The target is 3-hydroxyisobutyrate dehydrogenase from Coriobacteriia.

Target sequence: MDKELFDYTAQKVDELLAASSSSEGTLKAAQTWKDAVAGGIDDEALDAQTKLLLDALDEHHTTIDEVIAFASGPARELFGEEAAGQLLVHQQERKAEGARYCDCAACTAAQELLARHGRPVL

Starting antibody Fv, numbered sequentially along each chain: VH: QVELVQSGAEVKKPGESLKISCKGSGYTFADYSIGWVRQAPGKGLEWMGEILPSKGRAEYSPSFQGQVTISADKSISTAYLQWSSLKASDTAMYYCARIGLGTGAFDYWGQGTLVTVSS VL: DIALTQPASVSGSPGQSITISCTGTSSDIRDLDYVSWYQQHPGKAPKLMIYEVSKRFSGVSNRFSGSKSGNTASLTISGLQAEDEADYYCSSVISIVDFIVFGGGTKLTVL

Co-folded model of the target and the binder:
């Protein structure tokens, strides 16, 4: 892969590792990619490792409907009716505008990385 | 080694603005999220939100969304928490803390900044 | 009601073992695989003791151990000492969103 795509991928891997909401599978795939790159790999091995990373990201994402269900239920007990209601309205507005996924740090980084590599983000 | 140093205690009146700081050292500041945690007098810990300085985008607890601004200046390894208009109910200890990579845990904490808001 | 429920207080005598519970009341809390425990002495910042359920943070005595069963995580302190008298907080991550929650805290008194 070219230098610009590599630098972008490395940046998104760091964002995934820093995000508190990343799934265990996502964290493991991100750490494995970073360790492999730090240890020195050729272009063929880099492409293979990157495919494994992207495959893991495809398996682990939170849909907008899951966030809306959270906001309308558990969030009310966690944050109170007013704050949960504001979260619910915000996510419903995002869905109406065409959003399909959670906008948390981990989900955002994963979607951006998948899109930059030409993977469907549905 | 890893150290988070916060700005000093503040005594303010309702309606005043305030910006408190948290300077990180002994690690690559931009690579770790910094969270802000509130503790009202005699009360428990509350997560307010966090920022990843390399990205610059803050995340907020629904309980604090729209009430504070979290920001960072990675060129001076410093995170900020600010209010445009303080309330008496903002009287609390405020901690910054670093989120360990892949853990979801606050591994290093600042010493705290006591904010007192009274007339 | 509360995402992470802790007892308000526990007590023990020097040399005894005590356990502090942390119970998740919502299925939306990530499998309790990211439970962490913090110790806070009066006037001091919290200190990370345990992360990822059972991993001790650097410099933490092996008298502190963590475990989970179902939707309850536990902090166990063996060989209780006077300096263990503090407030203890559990924390977890909500897997659906990028939110962290704390339990209500438990005051440990050493008698």
């Amino acid at each position: 892969m070219d230098k610009e795509l590599f630098d972008y991928t490395a940046q998104k891997v760091d964002e995934l590792l820093a995000a508190s909401s990343s799934s265990e599978g996502t964290l493991k795939a991100a750490q494995t990619w970073k360790d492999a790159v730090a240890g020195g790999i050729d272009d063929e091995a880099l492409d293979a490792q990157t495919k494994l990373l992207l495959d893991a990201l495809d398996e682990h994402h939170t849909t907008i409907d899951e966030v809306i269900a959270f906001a309308s239920g558990p969030a009310r007990e966690l944050f109170g009716e007013e704050a949960a209601g504001q979260l619910l309205v915000h996510q419903q507005e995002r869905k109406a505008e065409g959003a399909r996924y959670c906008d948390c740090a981990a989900c955002t980084a994963a979607q951006e990385l998948l899109a930059r590599h030409g993977r469907p983000v549905l | 080694q890893v150290e988070l140093v916060q700005s000093g205690a503040e005594v303010k009146k309702p309606g005043e603005s305030l910006k408190i700081s948290c300077k990180g050292s002994g690690y690559t500041f931009a690579d770790y999220s910094i969270g802000w945690v509130r503790q009202a007098p005699g009360k428990g810990l509350e997560w307010m939100g966090e920022i990843l300085p390399s990205k610059g985008r803050a995340e907020y607890s629904p309980s604090f969304q729209g009430q504070v601004t979290i920001s960072a200046d990675k060129s001076i390894s410093t995170a900020y928490l600010q209010w445009s208009s303080l309330k008496a109910s903002d009287t609390a200890m405020y901690y910054c803390a670093r989120i360990g990579l892949g853990t979801g845990a606050f591994d290093y904490w600042g010493q705290g900044t006591l904010v007192t808001v009274s007339s | 009601d509360i995402a992470l429920t802790q007892p308000a207080s526990v007590s023990g005598s020097p040399g005894q073992s005590i356990t502090i519970s942390c119970t998740g009341t919502s299925s939306d809390i990530r499998d309790l695989d990211y439970v962490s425990w913090y110790q806070q002495h009066p006037g001091k910042a919290p200190k990370l003791m345990i992360y990822e359920v059972s991993k001790r943070f650097s410099g933490v005595s092996n008298r502190f151990s963590g475990s989970k069963s179902g939707n309850t995580a536990s902090l166990t302190i063996s060989g209780l000492q006077a300096e263990d008298e503090a407030d203890y907080y559990c924390s977890s991550v909500i897997s659906i969103v990028d939110f962290i929650v704390f339990g209500g805290g438990t005051k440990l008194t050493v008698l």

All structures and outcomes here come from computation, not measurement.

What does VL D28A/I96H do? In CDR-L1, VL D28 rests against target F70 and P74; in CDR-L3, VL I96 meets target T62 and F70.

Result: Predicted affinity is about the same, so the start remains the parent sequence. Alanine keeps both contacts, suggesting they need no carboxylate, while histidine keeps only target T62.

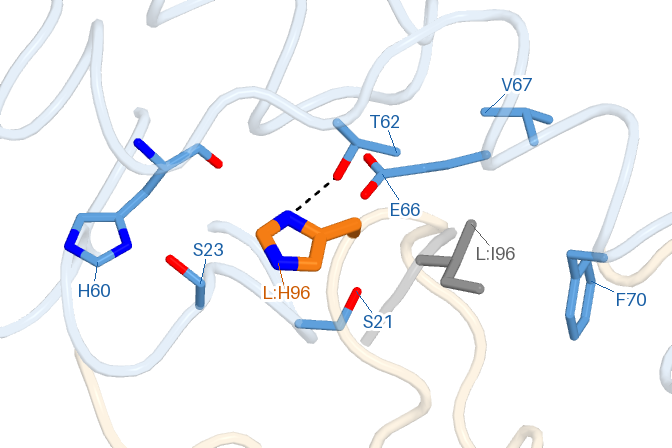
VL I96H near target T62 and F70, with the old side chain gray, the new one orange and target residues blue. Only one of the repeated predictions is pictured each time, with dashes for its possible hydrogen bonds; only those that persist from model to model count as bonds in the text.

How does VL Y34T/D98G fare? VL Y34 in CDR-L1 touches target L27, and VL D98 in CDR-L3 lies against target S21 and C104.

Result: A large predicted gain makes this candidate the parent sequence. Threonine meets target S23 and E24, while glycine only grazes the aspartate's former partners. Removing a charge from a tight spot may help, though neither mutation is tested alone.

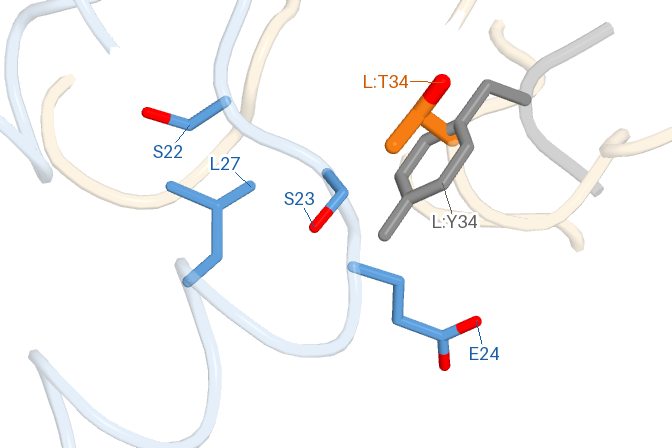
VL Y34T beside target S23, E24 and L27.

What about VL I100W? This CDR-L3 isoleucine sits against S20 in a target loop.

Result: Predicted affinity is far lower, and the mutation is dropped. Tryptophan hydrogen-bonds to target S20, but VH E50 and VH G102 lose their bonds to the backbone of target S20 and L17, respectively. The bulky ring probably disturbs the surrounding fit.

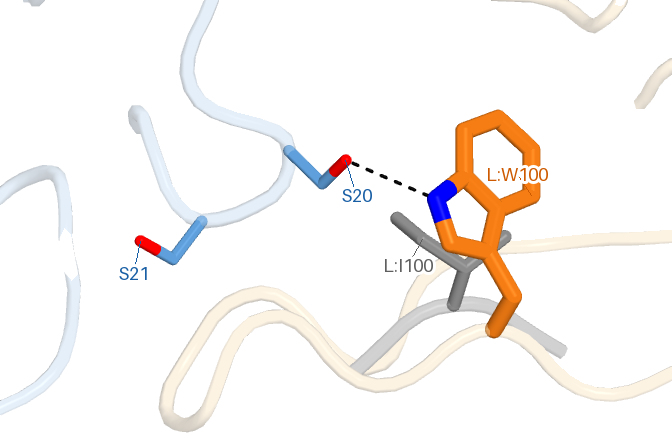
VL I100W beside target S20 and S21.

What happens with VL D33H/I96F? VL D33 in CDR-L1 touches the like-charged target E24. VL I96 contacts target E66 and F70, and its backbone bonds to T62.

Result: This candidate is expected to be a weaker binder and is set aside. Histidine meets target S23 and E24, and phenylalanine keeps the backbone bond, but VL D28 loses target F70 and P74. That shift may outweigh any relief from repulsion.

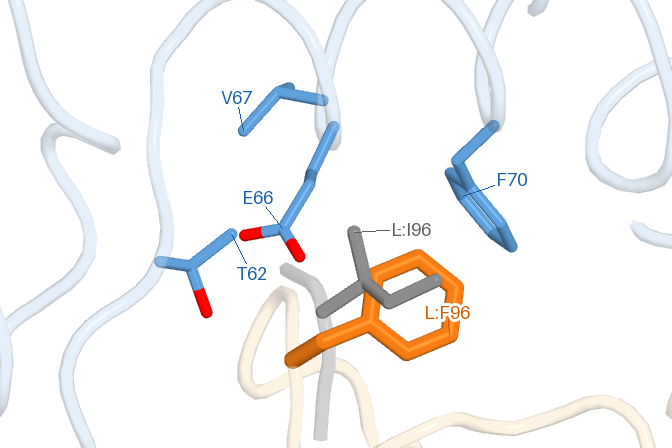
VL I96F near target T62, E66 and F70.

How does VL D33N/I94V compare? It neutralizes the same aspartate near target E24 and shortens a CDR-L3 isoleucine touching target F70.

Result: It is a predicted loss, so the parent sequence stays. Valine still reaches target F70, but asparagine hardly meets E24, and neighbors lose contact with target S21 and L87. Looser packing is a plausible cause.

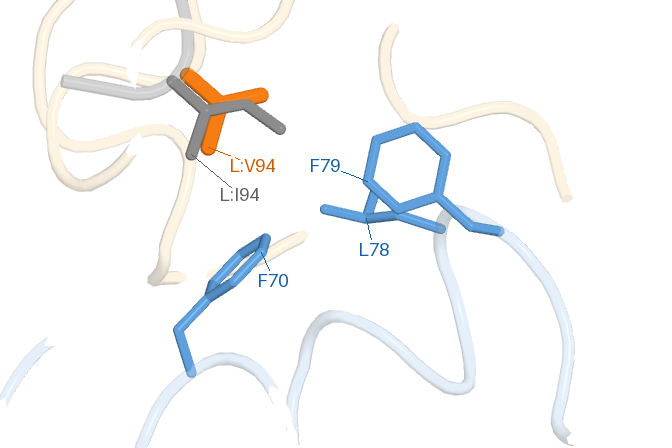
VL I94V near target F70, L78 and F79.

What follows from VH K55R/G102K? VH K55 in CDR-H2 forms a salt bridge with target E15, close to target K12. VH G102 in CDR-H3 bonds to target L17, backbone to backbone.

Result: The predicted loss is large, and neither mutation is kept. Arginine bridges target E15 and E112 but remains near K12, while VH K102 has no stable contact. The lost backbone bond may depend on glycine's small size and flexibility.

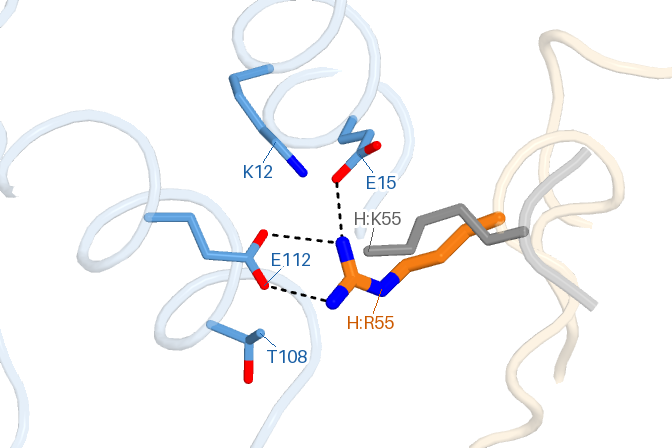
VH K55R among target K12, E15 and E112.

What about VH G104K with VL D28A? The CDR-H3 glycine only brushes target S20 and L27; the aspartate contacts target F70 and P74.

Result: Predicted affinity is higher, and both join the parent sequence. Lysine lies along target S20, S22 and L27 and bonds to the S22 backbone, while alanine preserves the aspartate's contacts. The added reach may explain the gain, though the mutations are not separated.

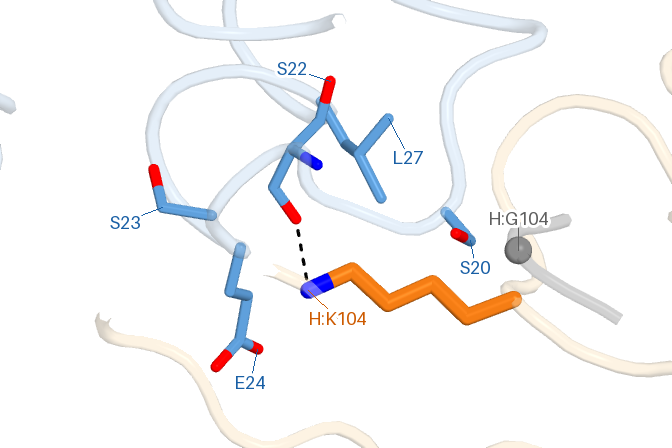
VH G104K beside target S20, S22 and L27.

How does VH R57K with VL I96M do? The CDR-H2 arginine hydrogen-bonds to target T108 and the D103 backbone; the isoleucine's backbone bonds to target T62.

Result: There is little predicted change, and the parent sequence stands. Lysine loses both bonds, while methionine keeps its backbone bond and adds contact with target F70, possibly compensating.

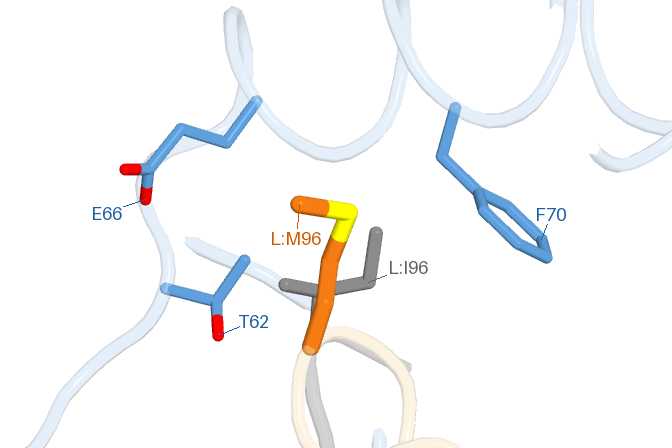
VL I96M near target T62, E66 and F70.

What does VH D31W with VL G98Y bring? VH D31 in CDR-H1 lightly touches target A18, as VL G98 does target S20 and S21.

Result: This candidate is expected to be a much weaker binder and is discarded. The complex cannot be modelled reliably, so contacts offer no explanation. Tyrosine may simply not fit where glycine sits.

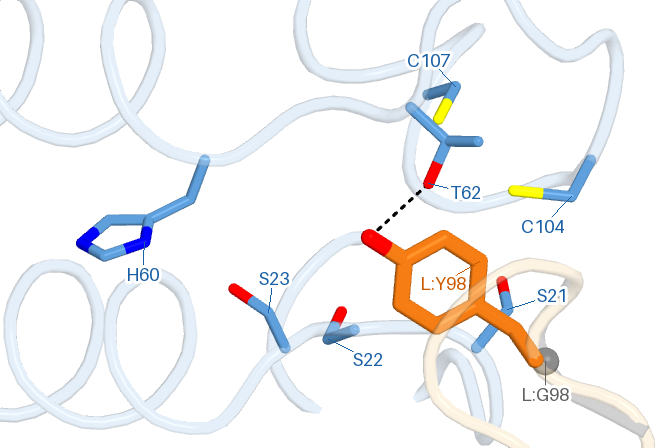
VL G98Y with target S21, H60 and C104.

What about VH K55N alone? The lysine now forms salt bridges with target E15 and E112, still near target K12.

Result: It is a predicted gain and is carried forward. Asparagine hydrogen-bonds to target E15, and VH R57 takes over the bridge to E112 while losing its bond to target D103. A neutral amide likely avoids repulsion from K12 while still holding E15.

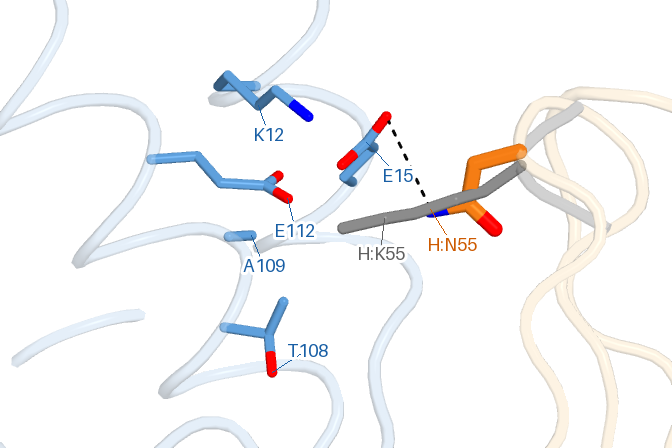
VH K55N among target K12, E15 and E112.

How does VH N55H/K104N compare? VH N55 bonds to target E15, while VH K104 touches target S20 and bonds to the S22 backbone.

Result: Predicted affinity is lower, leaving the parent sequence unchanged. VH N104 bonds to the backbone of target S20 and S22, but histidine scarcely reaches E15 and VH R57 loses its salt bridge. Those losses may outweigh the extra bond.

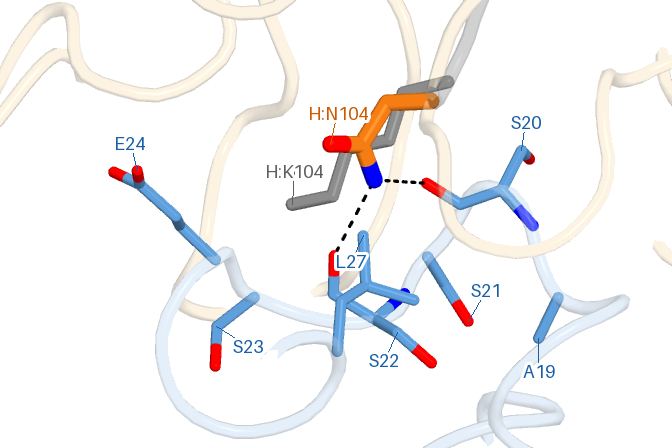
VH K104N beside target S20, S22 and L27.

What happens with VL V93T/V97L? In CDR-L3, VL V93 skims target S20, and VL V97 rests on the helical target residues V67 and F70.

Result: This candidate is expected to be a stronger binder and becomes the parent sequence. Threonine remains peripheral, while leucine keeps valine's contacts and adds target L87 and C102. Fuller hydrophobic packing is a likely reason, although the pair is only tested together.

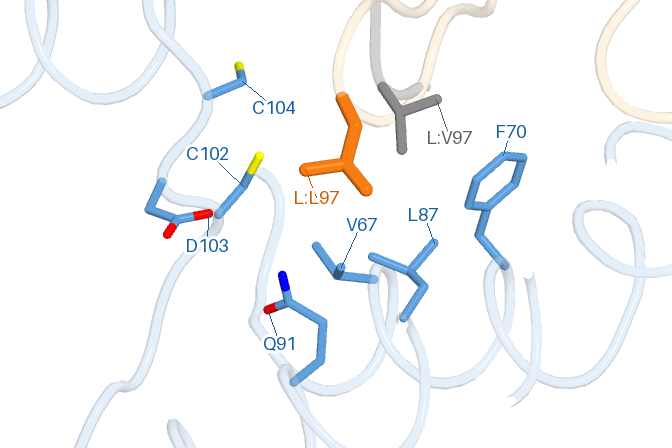
VL V97L among target V67, F70, L87 and C102.

What does VH L101I do? This CDR-H3 leucine lies against target A18.

Result: Predicted affinity holds level, and leucine stays. Isoleucine touches target L17 instead, apparently trading one hydrophobic contact for another.

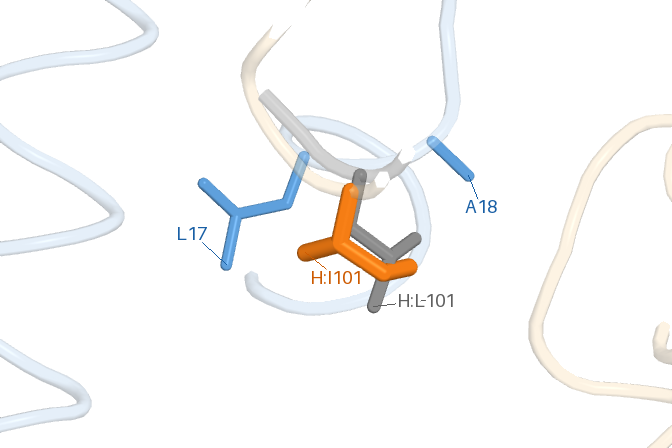
VH L101I beside target L17 and A18.

How does VH N55A with VL L97A fare? The asparagine bonds to target E15, and the leucine contacts target V67, F70, L87 and C102.

Result: A large predicted loss rules the pair out. The hydrogen bond and the leucine's packing both disappear, probably because alanine is too short at either site and has no polar group to offer.

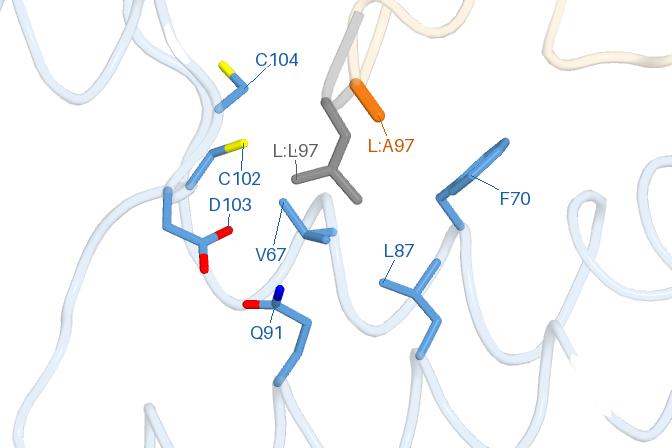
VL L97A among target V67, F70, L87 and C102.

What about VH L101F, which replaces the leucine against target A18 with an aromatic residue?

Result: Predicted affinity is essentially unchanged, and the mutation is not kept. Phenylalanine adds target D14, L17 and K34 to its contacts; why that brings no benefit is unclear.

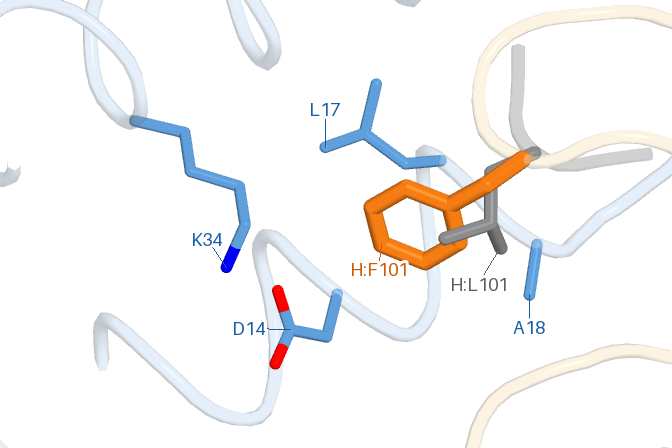
VH L101F near target D14, L17, A18 and K34.

What comes of VL I29V/T34Y? In CDR-L1, VL I29 has no lasting target contact, and VL T34 just reaches target E24.

Result: The prediction is a tie, so the parent sequence stays. Valine makes no steady contact either, while tyrosine meets target E24 and L27. Contacts lost elsewhere with target L78 and F79 may offset that.

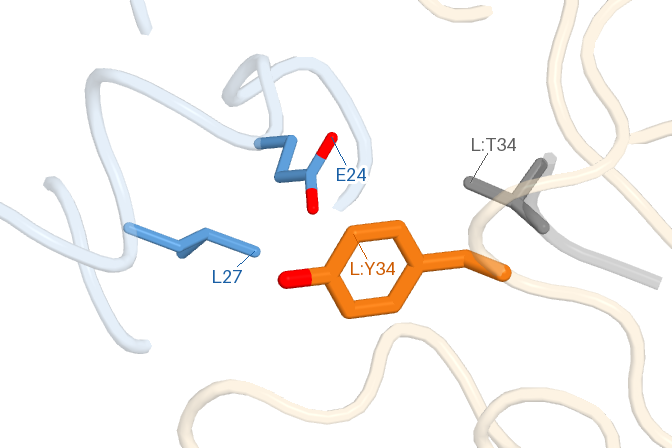
VL T34Y beside target E24 and L27.

The best design carries VH K55N/G104K and VL D28A/Y34T/V93T/V97L/D98G, and its predicted affinity is far higher than the start's.

Final sequence: VH: QVELVQSGAEVKKPGESLKISCKGSGYTFADYSIGWVRQAPGKGLEWMGEILPSNGRAEYSPSFQGQVTISADKSISTAYLQWSSLKASDTAMYYCARIGLGTKAFDYWGQGTLVTVSS VL: DIALTQPASVSGSPGQSITISCTGTSSAIRDLDTVSWYQQHPGKAPKLMIYEVSKRFSGVSNRFSGSKSGNTASLTISGLQAEDEADYYCSSTISILGFIVFGGGTKLTVL

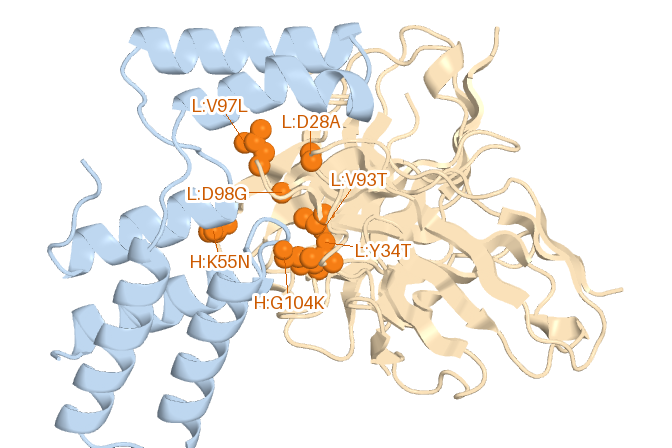
The final complex, with the target pale blue, the binder pale orange and side chains that differ from the start as orange spheres.

The predictions favor a hydrophobic CDR-L3 against the target's helical patch of V67, F70, L78, F79 and L87. VL I94, I96, L97 and F99 cover it, with leucine reaching further than valine or alanine at VL 97. Next door, they favor glycine at VL 98.

Along target E15 to S22, they favor well-placed hydrogen bonds: neutral VH N55 to E15, the VH G102 backbone to L17, VH E50 to S20, and the long VH K104 to S22. VH 101 tolerates several hydrophobic side chains.

They argue against tryptophan at VL 100 and, on the evidence of paired mutations only, against bulk at VL 98 or VH 102, alanine at VH 55 or VL 97, and histidine or asparagine in place of VL D33.